Q: The target is a bacterial DUF1653 domain-containing protein.

Target sequence: MQLGIYRHYKGREYLVIGIAKYEENLEDMVIYQALYDDYTLWARKREVFEEQVDIPEAGYSGPRFQFVRPFTPEDLVAHPQALWTAR

Starting minibinder: MSREEMEKLSEGFRDVIQEVRKALASKGENKEVYKQKLREVIKSVTNVLEDFIAALDQVENEDPDSFQIVILKHYINQIRLLIAWLEEELKAQS

Computed backbone of the complex, before any changes:
């Protein structure tokens, strides 16, 4: 899994920062952060994050999250400071 | 690592990013003034990097399976890239 900026099929962007083990069952959890509103930090099972979806109502068939590009120092400086306080 | 300790670390990072923004915004000023502001902010970012590395070492010793390790490693990587980027900006002013 490549780290960086992903776009959800509904159009919002997220920063994938890493993968961690969920200690109860050792499943891989994708750790990612919303790049909008309150910059919430999320965790989701890797297999659900990476799954293909078919959303006829939106005319979409493809990955739930699509890799866009790596996160860069320019992105870090340009993003609101609140991005770093959401844990 | 405690929530309070993480919040303090995050506050230090947030503060230094604002310092970086201010330094970069001064680019239209005297060239030597801009270069000095870049040197000062690189030093500040480096100090914050050291704080994040110390926090990672602490968490790895206390709880090696913690999600905080993923978060701290991400910030450390981004801060290293930021320092390199600022150093290139400073070099370009020669």
């Amino acid at each position: 899994m490549q780290l960086g900026i992903y776009r959800h099929y509904k159009g919002r962007e997220y920063l994938v920062i890493g993968i961690a083990k969920y200690e109860e069952n050792l499943e891989d959890m994708v750790i990612y952060q919303a790049l909008y509103d309150d910059y919430t930090l999320w965790a989701r099972k890797r297999e659900v994050f990476e799954e293909q979806v078919d959303i006829p109502e939106a005319g979409y068939s493809g990955p739930r999250f699509q890799f866009v590009r790596p996160f860069t120092p320019e992105d870090l400086v340009a993003h609101p400071q609140a991005l770093w306080t959401a844990r | 690592m405690s929530r309070e300790e993480m919040e303090k670390l995050s506050e230090g990072f947030r503060d230094v990013i604002q310092e970086v923004r201010k330094a970069l915004a001064s680019k239209g000023e005297n060239k030597e003034v801009y270069k000095q502001k870049l040197r000062e902010v690189i030093k500040s970012v480096t100090n914050v990097l050291e704080d994040f590395i110390a926090a990672l070492d602490q968490v790895e010793n206390e709880d090696p399976d913690s999600f905080q390790i993923v978060i701290l490693k991400h910030y450390i990587n981004q801060i290293r890239l930021l320092i390199a980027w600022l150093e290139e900006e400073l070099k370009a002013q020669s």

All structures and binding effects here are predicted, not measured.

What does Q to S at position 78 of the binder do?

A: It ranks worse. In the binder's third helix, Q78 rests against target F71, whereas serine touches target L76 instead. The shorter side chain probably cannot cover the aromatic ring. The starting design remains the parent sequence.

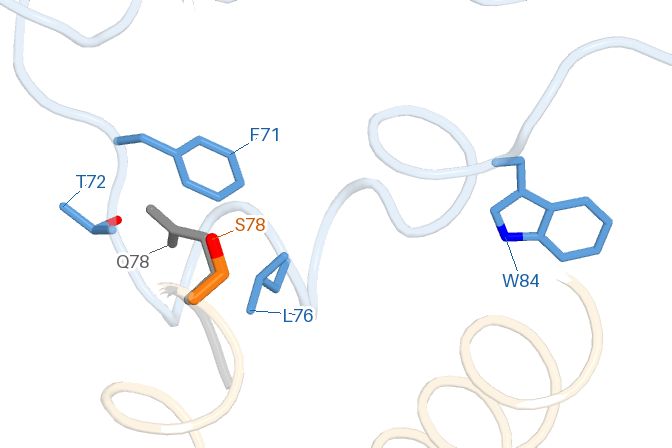
Q to S at position 78 near target F71 and L76, with the old side chain gray, the new one orange and target residues blue. In every panel, a dashed line is a polar contact in that particular model; the text goes by what most predictions agree on, which may be fewer bonds.

Q: What about L to F at position 9, Q to D at 18, L to I at 24 and V to Y at 70?

A: A large predicted loss, so none is kept. In the parent sequence, V70 of helix 3 sits against target G18, A20 and I31, while the other three, in helix 1, make little contact. Tyrosine may be too bulky there, but this candidate cannot be placed reliably on the target, so its contacts are unknown.

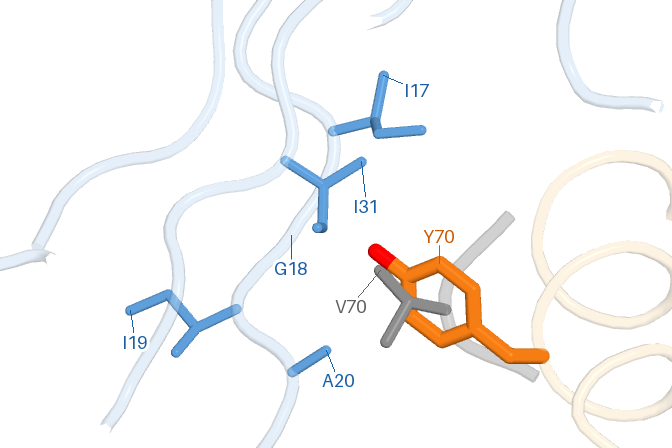
V to Y at position 70, with target G18, A20 and I31.

Q: And Q to H at position 18 alone?

A: It is predicted to be harmless, ranking about the same. Neither side chain holds a contact with the target from this helix 1 position, and the parent sequence keeps glutamine.

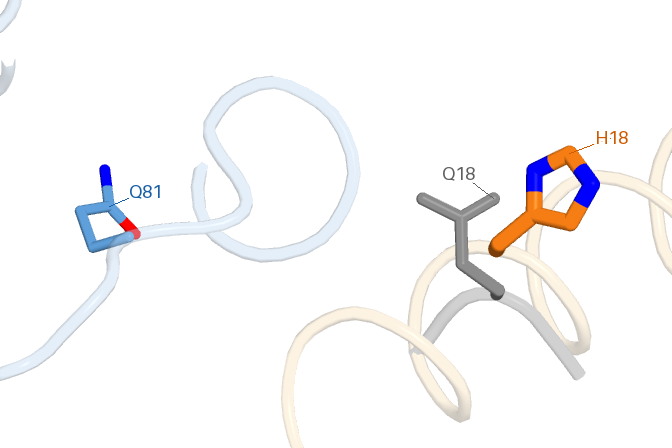
Q to H at position 18, with target Q81.

Q: How do F to Y at position 52 and D to H at 65 fare?

A: They bring a predicted gain, and both are carried forward. In helix 2, Y52 now grazes target L83, where phenylalanine had no lasting contact. Position 65, in a binder loop, stays off the target. The added hydroxyl or the removal of a negative charge could help, but their effects cannot be separated.

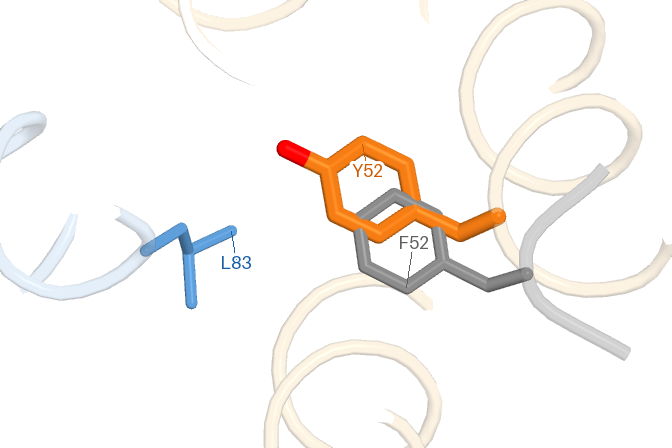
F to Y at position 52, with target L83.

Q: What follows from S to Q at position 10 with Y to F at 75?

A: Predicted affinity decreases, and both are dropped. In helix 3, Y75 lies against target L83, W84 and T85 and hydrogen-bonds to the W84 backbone. Phenylalanine lacks the hydroxyl and keeps only L83. That loss may outweigh what Q10 adds from helix 1: contact with target T85 and a hydrogen bond to the backbone of target A86.

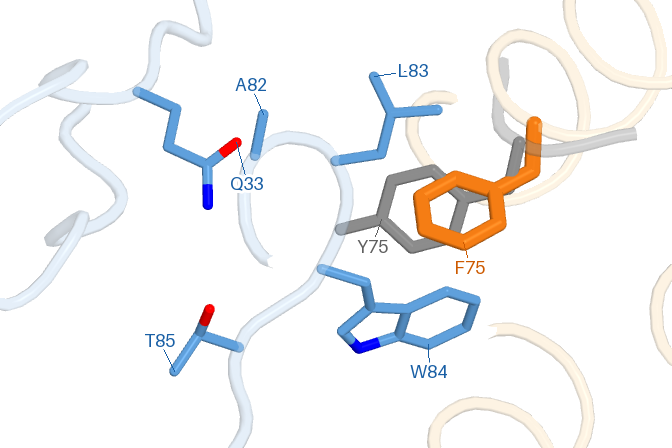
Y to F at position 75, with target L83, W84 and T85.

Q: What about I to V at position 83?

A: This candidate ranks better and becomes the parent sequence. Neither residue engages the target from this spot in helix 3. Elsewhere, binder R3 meets target R87 and binder V70 meets target A20. A smaller side chain might let the helices settle differently, but no direct contact explains the result.

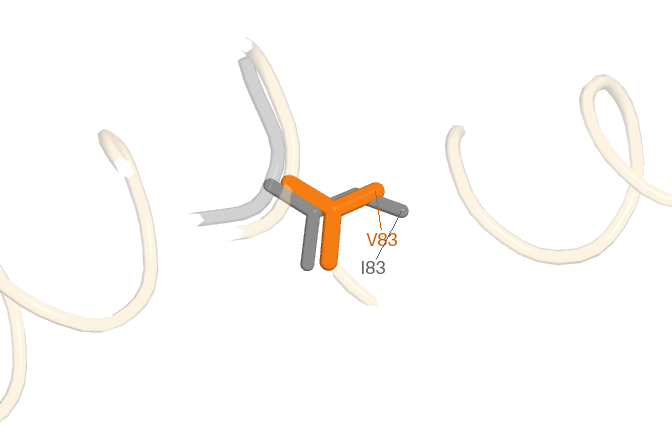
I to V at position 83, with no target residue near enough to draw.

Q: And I to M at position 17 with Q to E at 18?

A: The predicted effect is negative, so the parent sequence stands. In helix 1, I17 touches target V77 and P80. Methionine keeps both and adds target L76, while position 18 stays out of contact. The extra reach brings no net benefit, perhaps because flexible methionine costs more to hold in place than branched isoleucine.

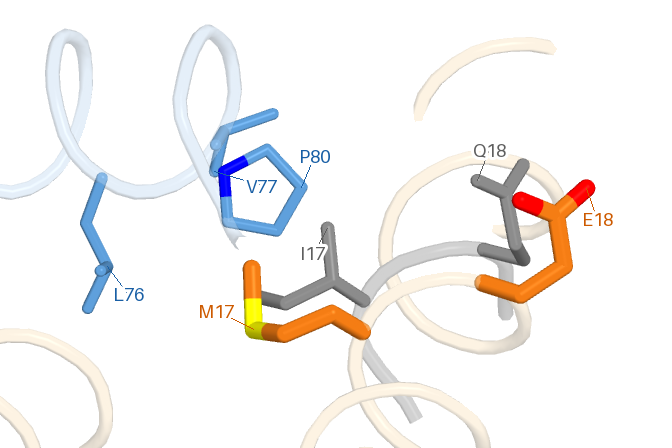
I to M at position 17 and Q to E at 18, with target L76, V77 and P80.

Q: What does E to D at position 11 do?

A: It is predicted to be harmful and is left behind. Neither acid has a stable target contact here, yet binder S10 loses target W84 and binder F13 loses target P80. Aspartate suits helices less well than glutamate, so it may unsettle this stretch of helix 1.

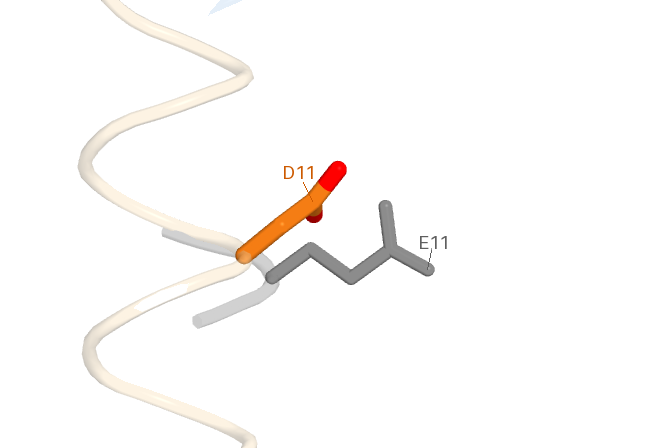
E to D at position 11, with no target residue near enough to draw.

Q: How about M to R at position 6, F to G at 13, Q to E at 18 and H to F at 74?

A: Predicted affinity increases, and all four enter the parent sequence. In helix 3, F74 keeps histidine's contacts with target L15 and I17 and adds L3, plausibly because a nonpolar ring suits that hydrophobic patch. In helix 1, R6 trades methionine's contact with target T85 for a hydrogen bond to the target A86 backbone, and E18 brushes target P80. G13 gives up target L76, P80 and L83. No single change can take the credit.

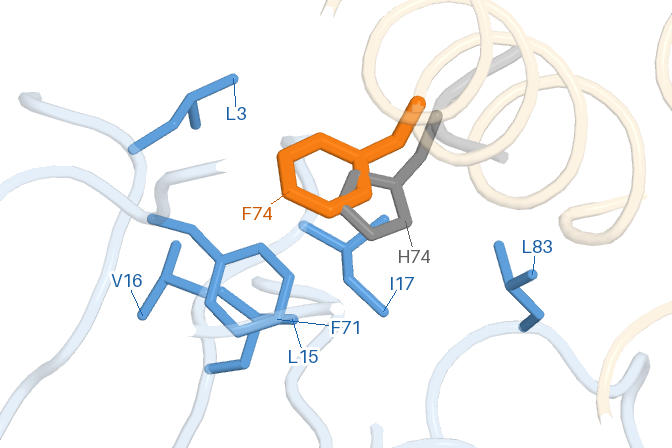
H to F at position 74, with target L3, L15 and I17.

Q: What happens with L to I at position 82?

A: It ranks far worse, so leucine stays. From helix 3, L82 leans on target L76. Isoleucine keeps that contact and adds target P73, but among other shifts binder V70 loses target A20 and binder F74 loses target L3. Branching next to the backbone may nudge the helix out of its fit against the target's strands.

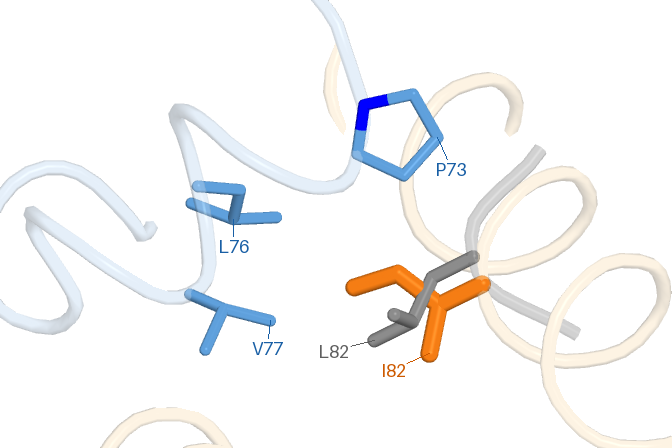
L to I at position 82, with target P73, L76 and V77.

Q: And L to I at position 9, R to K at 21, F to L at 67 and L to I at 82?

A: The predicted effect is strongly negative, and none is adopted. The binder sits differently on the target. In helix 3, F67 spans target A20, Y22, M29, I31 and A43, whereas leucine reaches only L41, and position 82 moves from target L76 to P73. In helix 1, I9 picks up target W84, and K21 forms a salt bridge with target E74 in place of arginine's hydrogen bond to the V77 backbone. Since I82 alone gives a large predicted loss, the others' share is unclear.

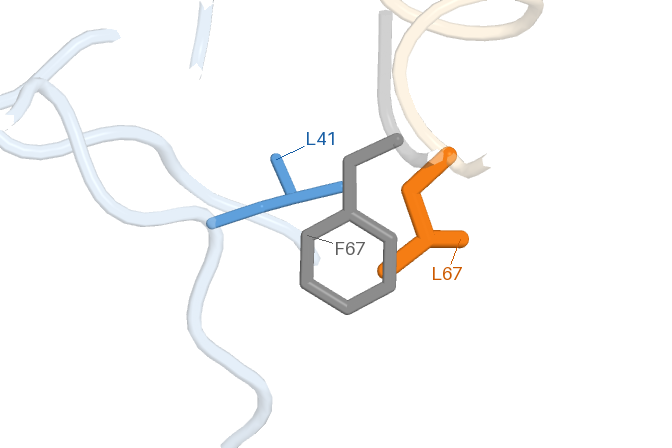
F to L at position 67, with target L41 and the old binder laid onto the new pose.

Q: What about V to A at position 20 with Y to I at 75?

A: That is a predicted loss, and the parent sequence is unchanged. Alanine gives up valine's light touch on target V77 from helix 1. I75 holds target L83 and adds W84, but binder R6 and R21 lose their hydrogen bonds to the target backbone. Either smaller side chain could alter how helix 1 is seated.

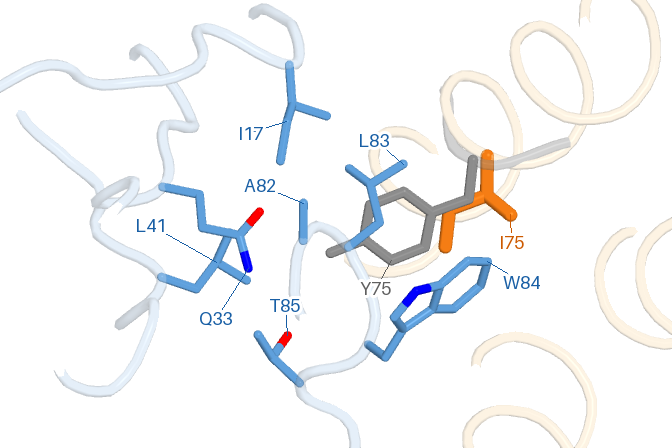
Y to I at position 75, with target Q33, L83 and W84.

Q: How does V to Y at position 70 do by itself?

A: It ranks worse, so valine remains. V70 fits against the small target residues G18 and A20, while tyrosine lies on I19, A20 and I31. Nearby, binder F67 loses target Y22 and binder I71 loses target I31. The helix seems to run too close to this strand to accommodate a large ring.

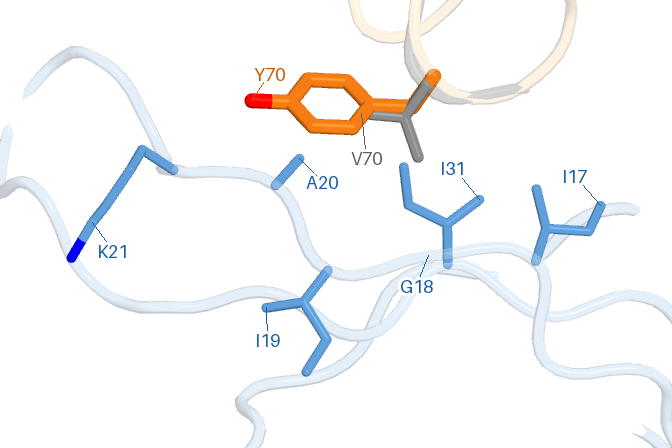
V to Y at position 70, with target G18, I19, A20 and I31.

Q: What comes of S to G at position 10 with R to Q at 21?

A: The pair is predicted to be helpful and is carried forward. G10 only skims target L83 and W84, losing serine's hydrogen bond to the T85 backbone. Q21 keeps the hydrogen bond to the target V77 backbone without arginine's packing against V77 and P80. Meanwhile binder E11 gains target W84, binder V20 gains target V77, and binder R14 moves from target Q81 to P80. Smaller side chains may let helix 1 lie closer, though neither change is tested alone.

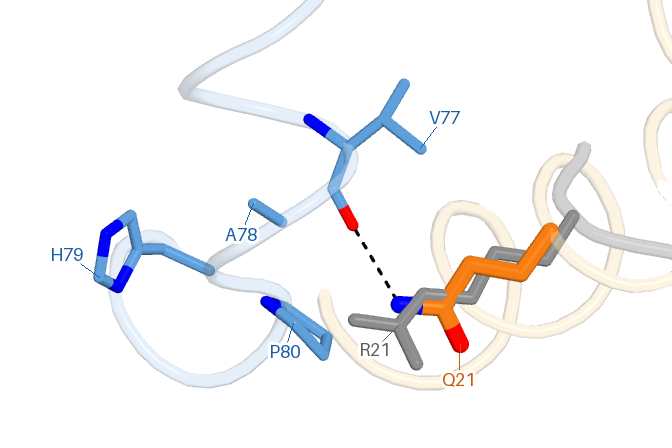
R to Q at position 21, with target V77 and P80.

Q: And E to K at position 7, G to V at 13, L to F at 24 and F to Y at 74?

A: Predicted affinity decreases sharply, and all four are discarded. In helix 1, K7 remains marginal to the interface, while V13 and F24 lose faint contacts with target L83 and V77, respectively. Y74 retains target L3, L15 and I17 but not F71. Binder E11, I17 and E18 also lose contacts. Added bulk may displace helix 1, and a hydroxyl may suit the hydrophobic patch poorly.

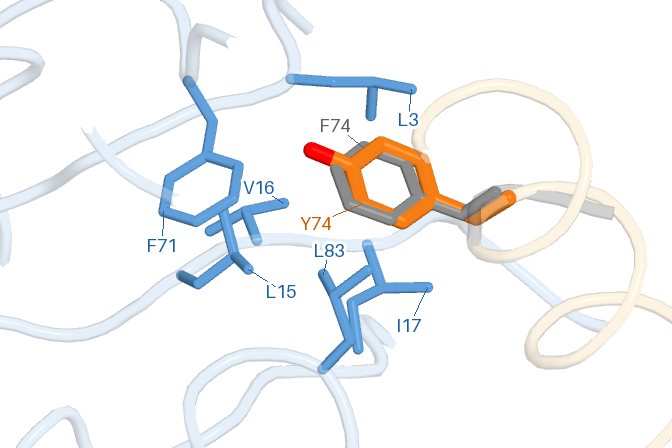
F to Y at position 74, with target L3, L15, I17 and F71.

Q: What if F to Y at position 74 comes with Y to Q at 75?

A: This candidate ranks worse and is set aside. Y74 exchanges target F71 for L83. In the current parent sequence, Y75 touches target I17, A82 and L83 and hydrogen-bonds to Q33 and the A82 backbone. Glutamine engages only target L83, by packing and a backbone hydrogen bond, so it probably cannot replace both ring and hydroxyl. Either change could be responsible.

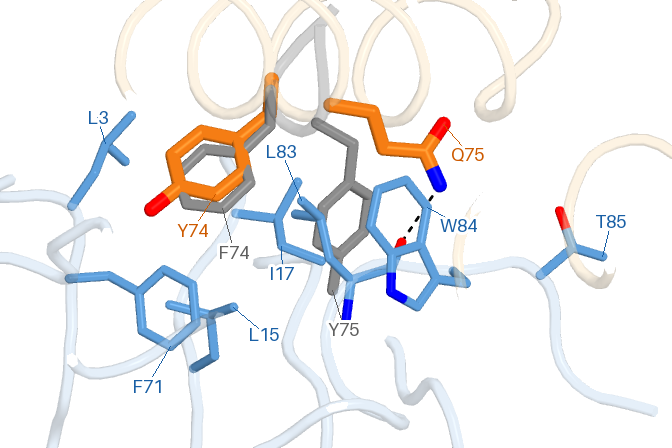
F to Y at position 74 and Y to Q at 75, with target I17, F71 and L83.

Q: What about V to S at position 70, Q to Y at 78, L to I at 81 and L to I at 82?

A: Together they give a large predicted loss, and none is retained. All lie in helix 3. S70 lets go of target G18 and A20, Y78 leaves target F71 for I17 and L76, and I81 takes up target F71. I82 still touches target L76, but given its effect alone, it could account for much of the loss.

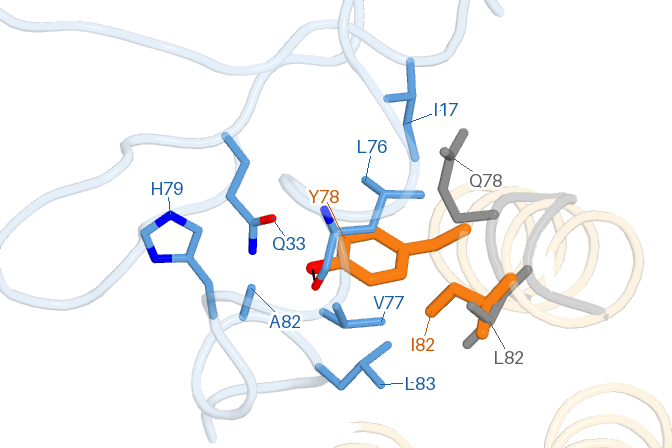
Q to Y at position 78 and L to I at 82, with target I17 and L76 and the old binder laid onto the new pose.

Q: How do Q to I at position 78 and W to I at 85 fare?

A: They rank far worse, leaving the parent sequence in place. In helix 3, W85 covers target P73 and E74 and hydrogen-bonds to E74, whereas isoleucine keeps only P73. I78 holds target F71 and adds L76. Losing tryptophan's broad ring and hydrogen bond donor is a plausible cause, though position 78 may contribute.

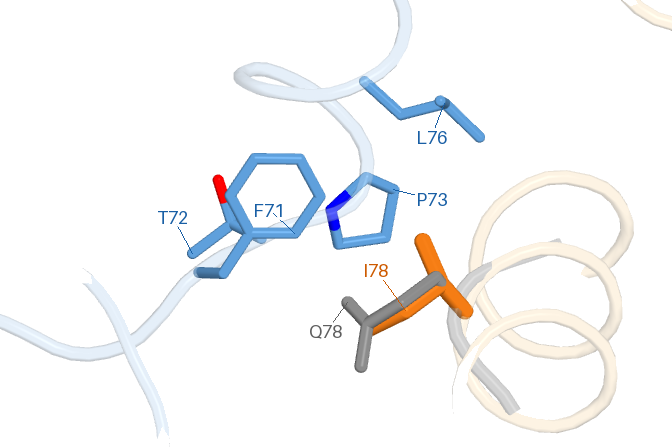
Q to I at position 78, with target F71 and L76.

Q: And E to I at position 11, R to M at 14, F to V at 74 and L to F at 81?

A: The set is predicted to be very harmful and is not kept. In the parent sequence, E11 and R14 both meet target W84, F74 covers target L3, L15, I17 and F71, and L81 grazes target P73. Valine may be too small to replace the ring, but no dependable arrangement of the complex emerges, so new contacts cannot explain the loss.

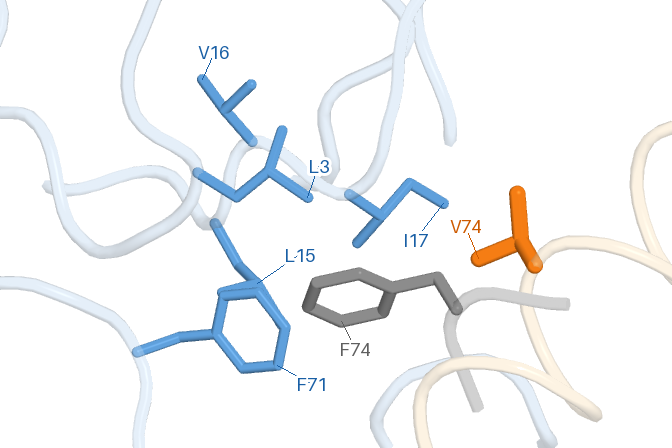
F to V at position 74, with target L3, L15, I17 and F71.

Q: Which design is best overall?

A: The candidate that adds S to G at position 10 and R to Q at 21. It also carries binder R6, G13, E18, Y52, H65, F74 and V83. It ranks far better than the start, and its interface is predicted with confidence.

Its sequence: MSREEREKLGEGGRDVIEEVQKALASKGENKEVYKQKLREVIKSVTNVLEDYIAALDQVENEDPHSFQIVILKFYINQIRLLVAWLEEELKAQS

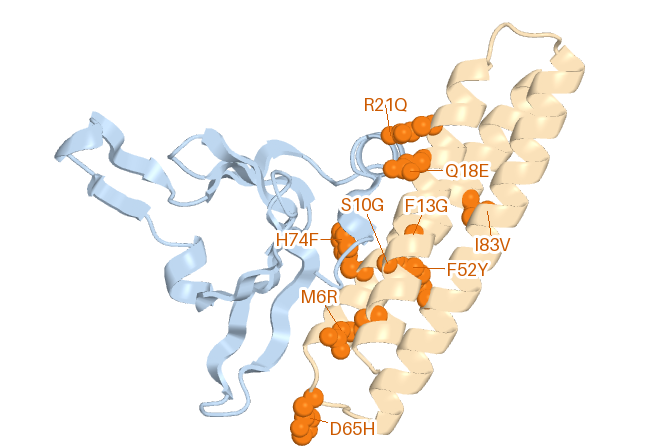
The final complex, with the target pale blue, the binder pale orange and side chains that differ from the start as orange spheres.

Q: What does this target want from a binder?

A: The predictions favor a largely hydrophobic face on helix 3. That means an aromatic F67 over target A20, Y22, M29, I31 and A43, a compact V70 against target G18 and A20, and an aliphatic I71 on target I31 and L41. F74 offers a nonpolar ring to target L3, L15, I17 and F71, while Y75 combines packing with hydrogen bonds to target Q33 and A82. Further along, Q78 meets target F71, L82 meets target L76, and W85 covers target P73 and E74.

On helix 1, they favor a branched, nonpolar I17 against target L76, V77, P80 and L83, the long side chains of E11 and R14 on target W84, and a hydrogen bond donor at 21 for the target V77 backbone. Glycines at binder positions 10 and 13 are accommodated, and Y52 in helix 2 hydrogen-bonds to the target L83 backbone.

Single changes argue against aspartate at binder position 11, tyrosine at 70, serine at 78 and especially isoleucine at 82. With less certainty, because those changes come in groups, the predictions also disfavor replacing the binder's aromatic F67, F74, Y75 and W85.